# Antibody Fv edits against an Actinomadura XRE family regulator

The target was an XRE family transcriptional regulator from Actinomadura, or possibly one domain of it.

Target sequence: MPCIFLLKFRRVARMASRITHGPAIKAIRKALGIRQDALAQQVGISKSYLSRIENAVEVPELNATTKRLADRLGVPLDAITYPVPDAALLQESA

Starting Fv: VH: QVQLVQSGAEVKKPGSSVKVSCKASGGSIRVYPFSWVRQAPGQGLEWMGGIIPIFDVINYAQKFQGRVTITADESTSTAYMELSSLRSEDTAVYYCARAGLGSPVLVFWGQGTLVTVSS VL: DIQMTQSPSSLSASVGDRVTITCRASQSIEKFLNWYQQKPGKAPKLLIYAASKLQSGVPSRFSGSGSGTDFTLTISSLQPEDFATYYCQQDFDKTRTFGQGTKVEIK

Structure prediction before any mutation:
């Protein structure tokens, strides 16, 4: 079976996805002594939005902001994200 | 489509506890915020608390702090709310609700569980 | 906890009327405001999220507006199926507070 066919089959809502691990972001930021408002400014979001992420008021899927947060904190992306289980992805599509 | 199925109606005496279950169809609950919301007869909706299972982040409304315990069991895809020291004013329909992936917004709601507290 | 106050508590209207319901927060909640519809004996149904975004499957006669502390739900032309109780709800912070509700009754 050609690789292109397998890729098309996987394109359905079963693509791997990750959520932002806000509590990890908070812990790493505090350990580095970085102020919440400073980090928010550096990644181009409001302090209130960063606070919502860090306190898990909002649990966004991995996005450009998550990537900028990892870069600014000097950590791998995997340190501040969590994989969405395949069963959860199927729930959303069912 | 996600369905949230709650446990059946209960009749309780004052001073006792009740534990309401909320089973989610379709598998894992780890990454989704769940909330418990109650509604006394003829009254409005009242948020009691919520849980995000993967982070073990649990928040309670101040009014219920100390009387409510919210938990989740991934192996059974079930969320729970336990309310202790029941009084007659705790008579209400208790709803569970779940957010969608990556969202704080409560989109999926259980059918509600009537809890009646009477002497 | 953030207090949410709806106005009016109830109203009577006729089919075809424009209905406006307001919600005020005790502090700024930016645009983190949701609107729900509830019919007797049923669970609430999401109508509007993020102050103004229409949930999938909700008729376009429903609209939301506002930011900060003052928010409005509007039904442009009331239909028979719209007689229900409407709730605003903030999800700006972890407490997720509801307003007390607005009952819309047939005149």

Residues are numbered sequentially along each chain, not by an antibody scheme. The site spanned target I19 to P23, S48 to E61 and Y82 to E92. Heavy-chain loops reached all three stretches, while light-chain loops met the helical target residues S48 and R52 and the loop at V57.

All structures and binding changes here were computed predictions, not experimental observations. Each mutant was built on and compared with the reference, the best design up to that point.

## 1. Heavy-chain position 55

F to Y at position 55, in CDR-H2, was expected to hurt binding. The ring still lay against target H21, P23, A56 and V59 and added a hydrogen bond to the target T20 backbone, while heavy-chain I52 lost target V59. The bond may not have repaid the cost of burying a hydroxyl.

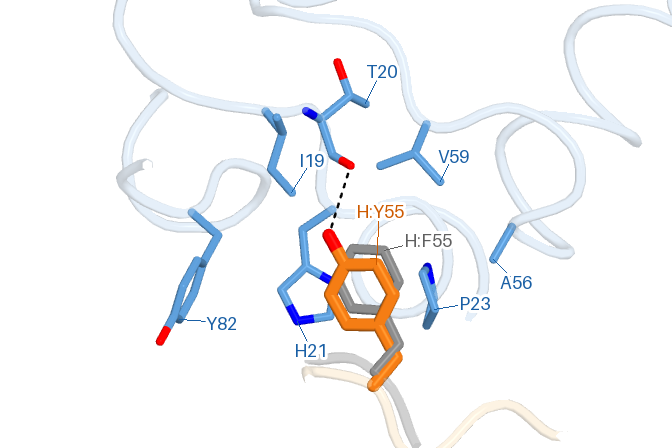
Heavy-chain F (gray) to Y (orange) at position 55, with target residues including T20, H21 and P23 in blue. Only one of the repeated predictions is pictured each time, with dashes for its possible hydrogen bonds; the text goes by what most predictions agree on, which may be fewer bonds.

## 2. Heavy-chain position 54

I to V at position 54, in CDR-H2, was expected to help, and the mutant became the reference. The smaller side chain still rested on target Y82. Light-chain F92 gained packing against target R52, while heavy-chain G27 and S28 lost backbone hydrogen bonds to target Q91. This exchange did not clearly explain the gain.

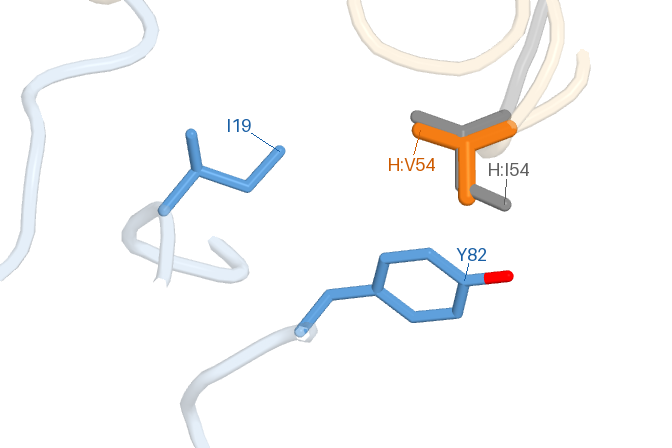
Heavy-chain I to V at position 54, beside target I19 and Y82.

## 3. Heavy-chain positions 28 and 99, light-chain position 32

This mutant combined heavy-chain S to V at position 28 and A to G at position 99 with light-chain F to Y at position 32. The set was expected to help and was carried forward.

In CDR-H1, S28 had touched target P85, whereas V28 met the helical target A87 and A88, small nonpolar partners suited to valine. Heavy-chain position 99 made no lasting contact in either form, and both light-chain rings lay against target R52. Light-chain K94 also gained target N55. No edit could be credited alone.

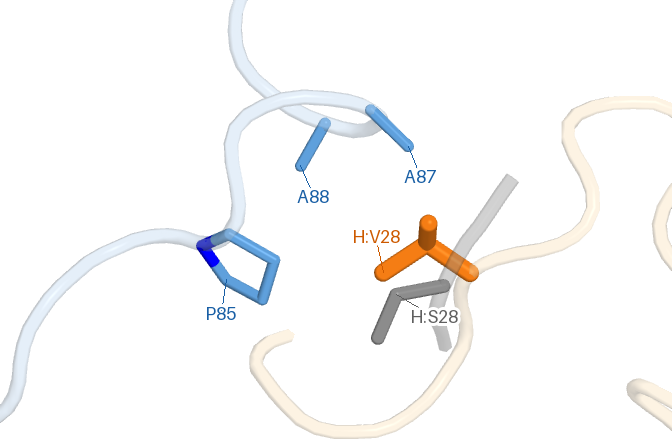
Heavy-chain S to V at position 28, near target P85, A87 and A88.

## 4. Heavy-chain position 52

I to L at position 52, in CDR-H2, was expected to help and joined the reference. Isoleucine had sat against target A56 and V59, which leucine only grazed. Heavy-chain F55 traded target V59 for Y82, and heavy-chain G102 formed a backbone-to-backbone hydrogen bond with target V59. The benefit may have come from these neighbors settling differently.

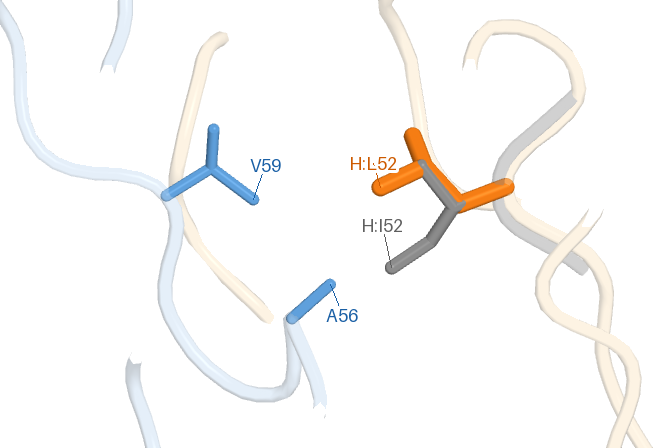
Heavy-chain I to L at position 52, with target A56 and V59.

## 5. Heavy-chain position 104

In CDR-H3, P to L at position 104 was expected to hurt. Proline had only brushed target R52 and V57. Leucine made fuller contact with that valine, but heavy-chain G102 lost its bond to target V59. Proline's rigidity may have been worth more than the extra packing.

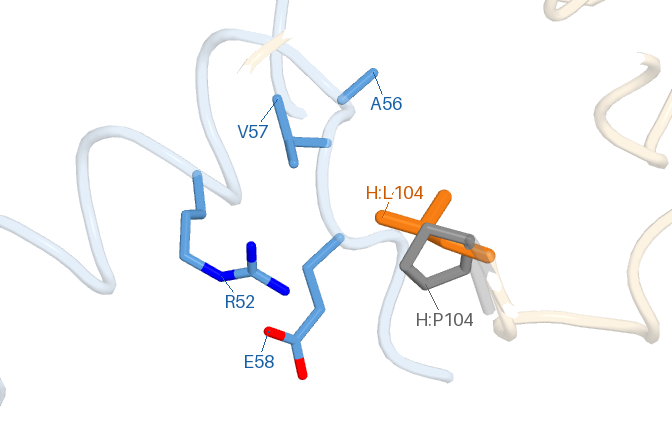
Heavy-chain P to L at position 104, near target R52 and V57.

## 6. Heavy-chain position 30, light-chain positions 32 and 95

Heavy-chain R to S at position 30 came with light-chain Y to F at position 32 and T to V at position 95. Little change in binding was expected. Serine gave up arginine's hydrogen bond to target Y82, phenylalanine stayed on target R52, and light-chain position 95 still had no stable contact. The lost bond was perhaps minor, or offset by new packing elsewhere.

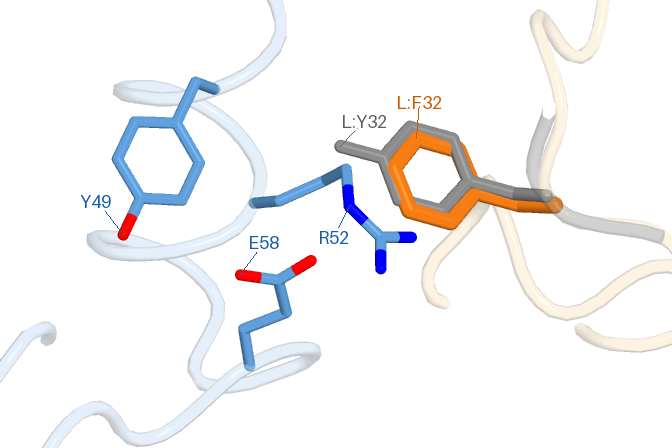
Light-chain Y to F at position 32, with target Y49, R52 and E58.

## 7. Light-chain position 32

Y to W at position 32, in CDR-L1, was expected neither to help nor to hurt. Tryptophan lay against target R52 as tyrosine had. Aromatic faces pair well with arginine, and the smaller ring apparently sufficed.

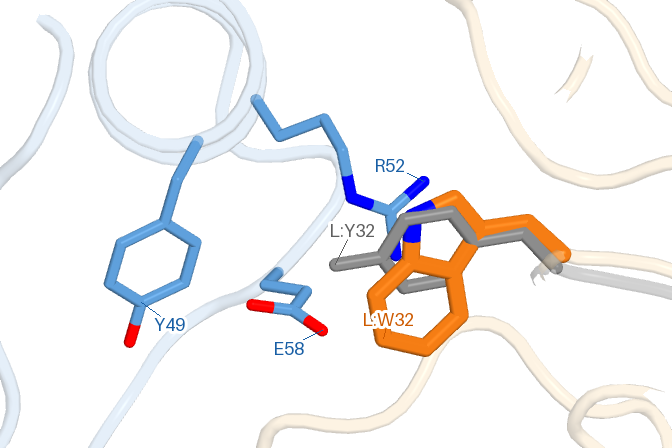
Light-chain Y to W at position 32, with target Y49, R52 and E58.

## 8. Heavy-chain positions 32, 54 and 55

Together, Y to Q at position 32, V to K at position 54 and F to T at position 55 were expected to hurt greatly. Heavy-chain Y32 had contacted target A88 and hydrogen-bonded to target E92, and glutamine did neither. Lysine lay along target H21 and Y82, but threonine could not replace phenylalanine's packing on target H21, P23 and Y82. The Fv also shifted on the target. Losing both rings was a plausible cause, though the edits were not separated.

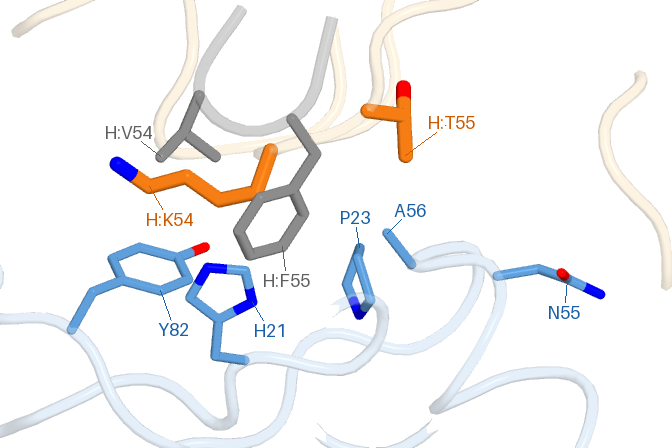
Heavy-chain F to T at position 55 and V to K at position 54, near target H21, P23 and Y82, with the old binder overlaid on the new pose.

## 9. Heavy-chain position 104

P to T at position 104 was expected to hurt. Threonine added a hydrogen bond to the target V57 backbone, but the bond between heavy-chain G102 and target V59 vanished again. Polar and nonpolar replacements had now both fallen short, suggesting that proline shaped the loop.

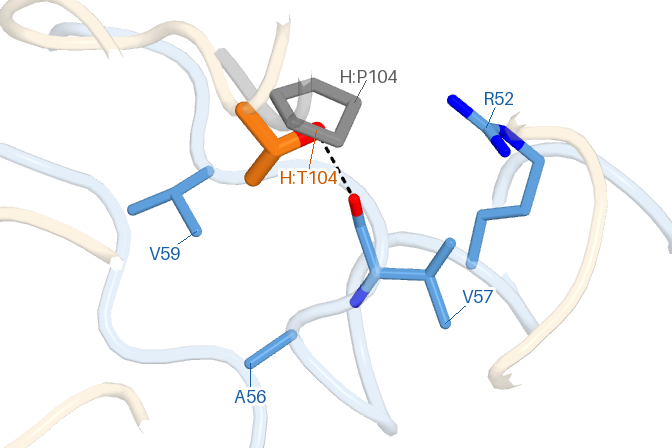
Heavy-chain P to T at position 104, near target V57 and V59.

## 10. Light-chain position 92

With F to G at position 92, in CDR-L3, binding was expected to suffer. Phenylalanine had leaned on target S48 and made a backbone hydrogen bond to target R52, while glycine hardly reached either. Lost bulk or added flexibility could have been responsible.

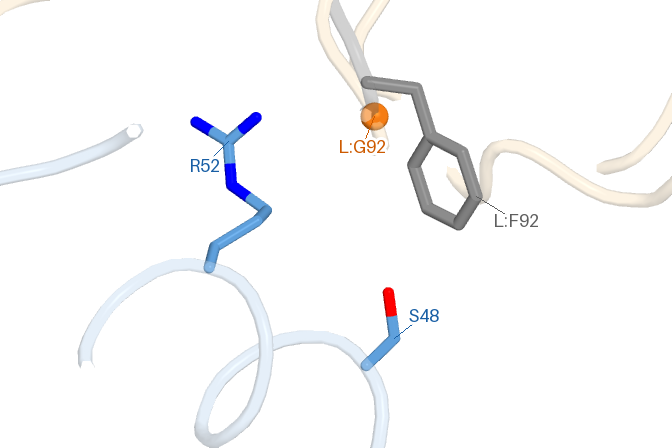
Light-chain F to G at position 92, beside target S48 and R52.

## 11. Light-chain position 96

R to F at position 96, in CDR-L3, was expected to make little difference. The ring settled against target V57, which arginine had only skimmed, but this nonpolar contact brought no evident advantage.

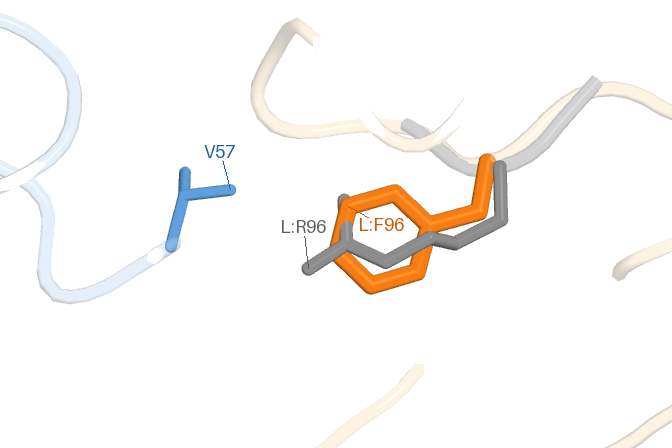
Light-chain R to F at position 96, beside target V57.

## 12. Heavy-chain position 30, light-chain positions 30 and 94

Heavy-chain R to I at position 30 accompanied light-chain E to N at position 30 and K to N at position 94. Expected binding stayed about level. The first two edits removed hydrogen bonds to target Y82 and S48, respectively. The third took a positive charge away from target K26, bonded to the target N55 backbone and touched target V57. Gains and losses may have cancelled.

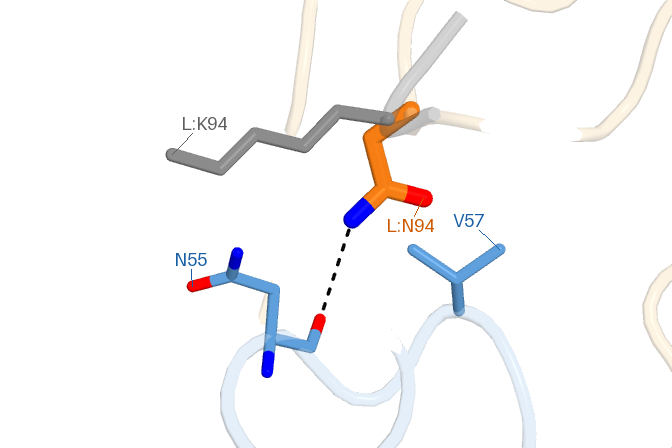
Light-chain K to N at position 94, with target N55 and V57.

## 13. Light-chain position 92

F to I at position 92 was expected to be neutral. Isoleucine lost the packing on target S48 but, unlike glycine, kept the backbone bond to target R52. A bulky residue may hold this backbone in place without needing a ring, although heavy-chain contacts around target Q91 and E92 also changed.

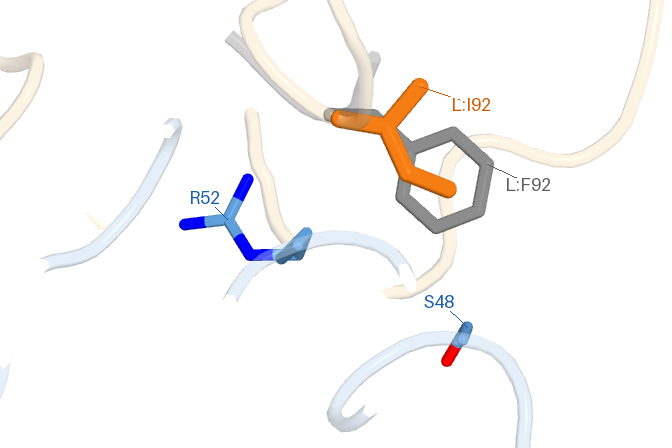
Light-chain F to I at position 92, beside target S48 and R52.

## 14. Heavy-chain positions 32 and 54, light-chain position 96

Heavy-chain Y to D at position 32 and V to M at position 54, plus light-chain R to Y at position 96, were expected to hurt severely. Aspartate lost tyrosine's hold on target A88 and E92, and that glutamate may have repelled it. Methionine kept target Y82 and added I19, while light-chain position 96 still only grazed target V57. Suspicion again fell on losing heavy-chain Y32, though heavy-chain position 54 had changed both times too.

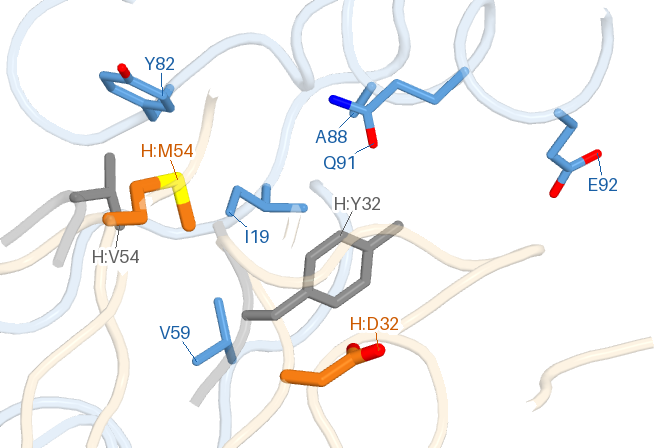
Heavy-chain V to M at position 54 and Y to D at position 32, with target I19, Y82, A88 and E92.

## 15. Heavy-chain position 102

G to V at position 102, in CDR-H3, left expected binding about the same. The backbone bond to target V59 gave way to glancing contacts with target I19 and E58 to E61. Losing that bond was therefore probably not the whole explanation at heavy-chain position 104.

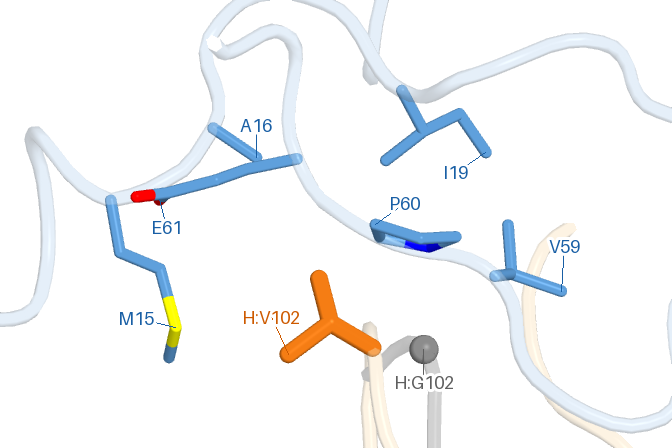
Heavy-chain G to V at position 102, near target I19, V59, P60 and E61.

## 16. Light-chain position 94

From K to Q at position 94, in CDR-L3, no real change was expected. Glutamine kept the contact with target N55 and removed the like charge near target K26, suggesting that the repulsion had cost little.

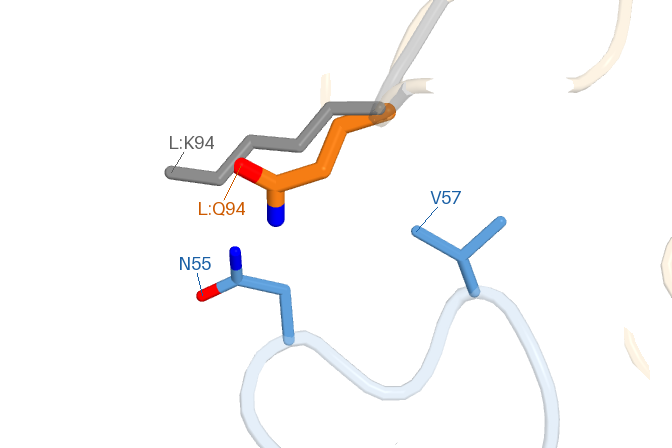
Light-chain K to Q at position 94, with target N55 and V57.

## 17. Heavy-chain position 55, light-chain positions 91 and 94

Heavy-chain F to V at position 55 was combined with light-chain D to K at position 91 and K to L at position 94. The combination was expected to hurt badly. The complex could not be modelled reliably, so its new contacts were unknown. Possible causes included removing the ring from target H21, P23 and Y82, and placing a positive charge where light-chain D91 had made a backbone bond to target R52.

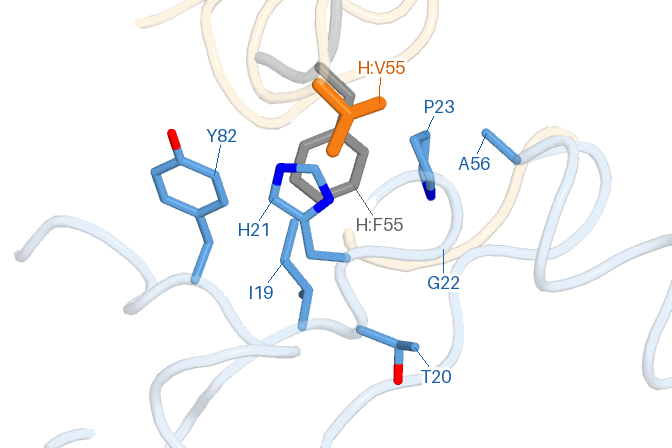
Heavy-chain F to V at position 55, with target H21, P23 and Y82.

## What the predictions favored

Mutant 4 was the best design, with far better predicted binding than the start and a confidently modelled interface. It carried heavy-chain V28, L52, V54 and G99 and light-chain Y32.

Final Fv: VH: QVQLVQSGAEVKKPGSSVKVSCKASGGVIRVYPFSWVRQAPGQGLEWMGGILPVFDVINYAQKFQGRVTITADESTSTAYMELSSLRSEDTAVYYCARGGLGSPVLVFWGQGTLVTVSS VL: DIQMTQSPSSLSASVGDRVTITCRASQSIEKYLNWYQQKPGKAPKLLIYAASKLQSGVPSRFSGSGSGTDFTLTISSLQPEDFATYYCQQDFDKTRTFGQGTKVEIK

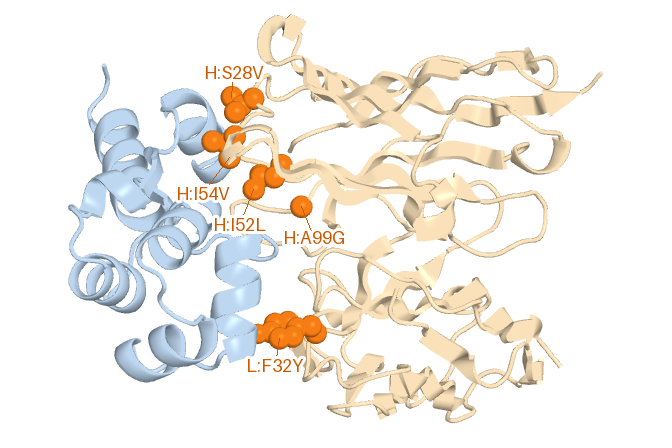
The final complex, with the target pale blue, the binder pale orange and side chains that differ from the start as orange spheres.

The predictions favored an interface built around aromatic rings: heavy-chain F55 on target H21, P23 and Y82, heavy-chain Y32 on target A88 and E92, and a ring at light-chain position 32 on target R52. Around these, they preferred aliphatic heavy-chain L52 and V54, rigid heavy-chain P104, and a bulky nonpolar residue at light-chain position 92. Heavy-chain V28 suited the target's alanines, though it was tested only in combination.

They disfavored a tyrosine hydroxyl at heavy-chain position 55, leucine or threonine at heavy-chain position 104, and glycine at light-chain position 92. The largest predicted losses all came from combined edits that removed heavy-chain Y32, F55 or both. Added contacts with target V57 and charge relief near target K26 brought no predicted gain.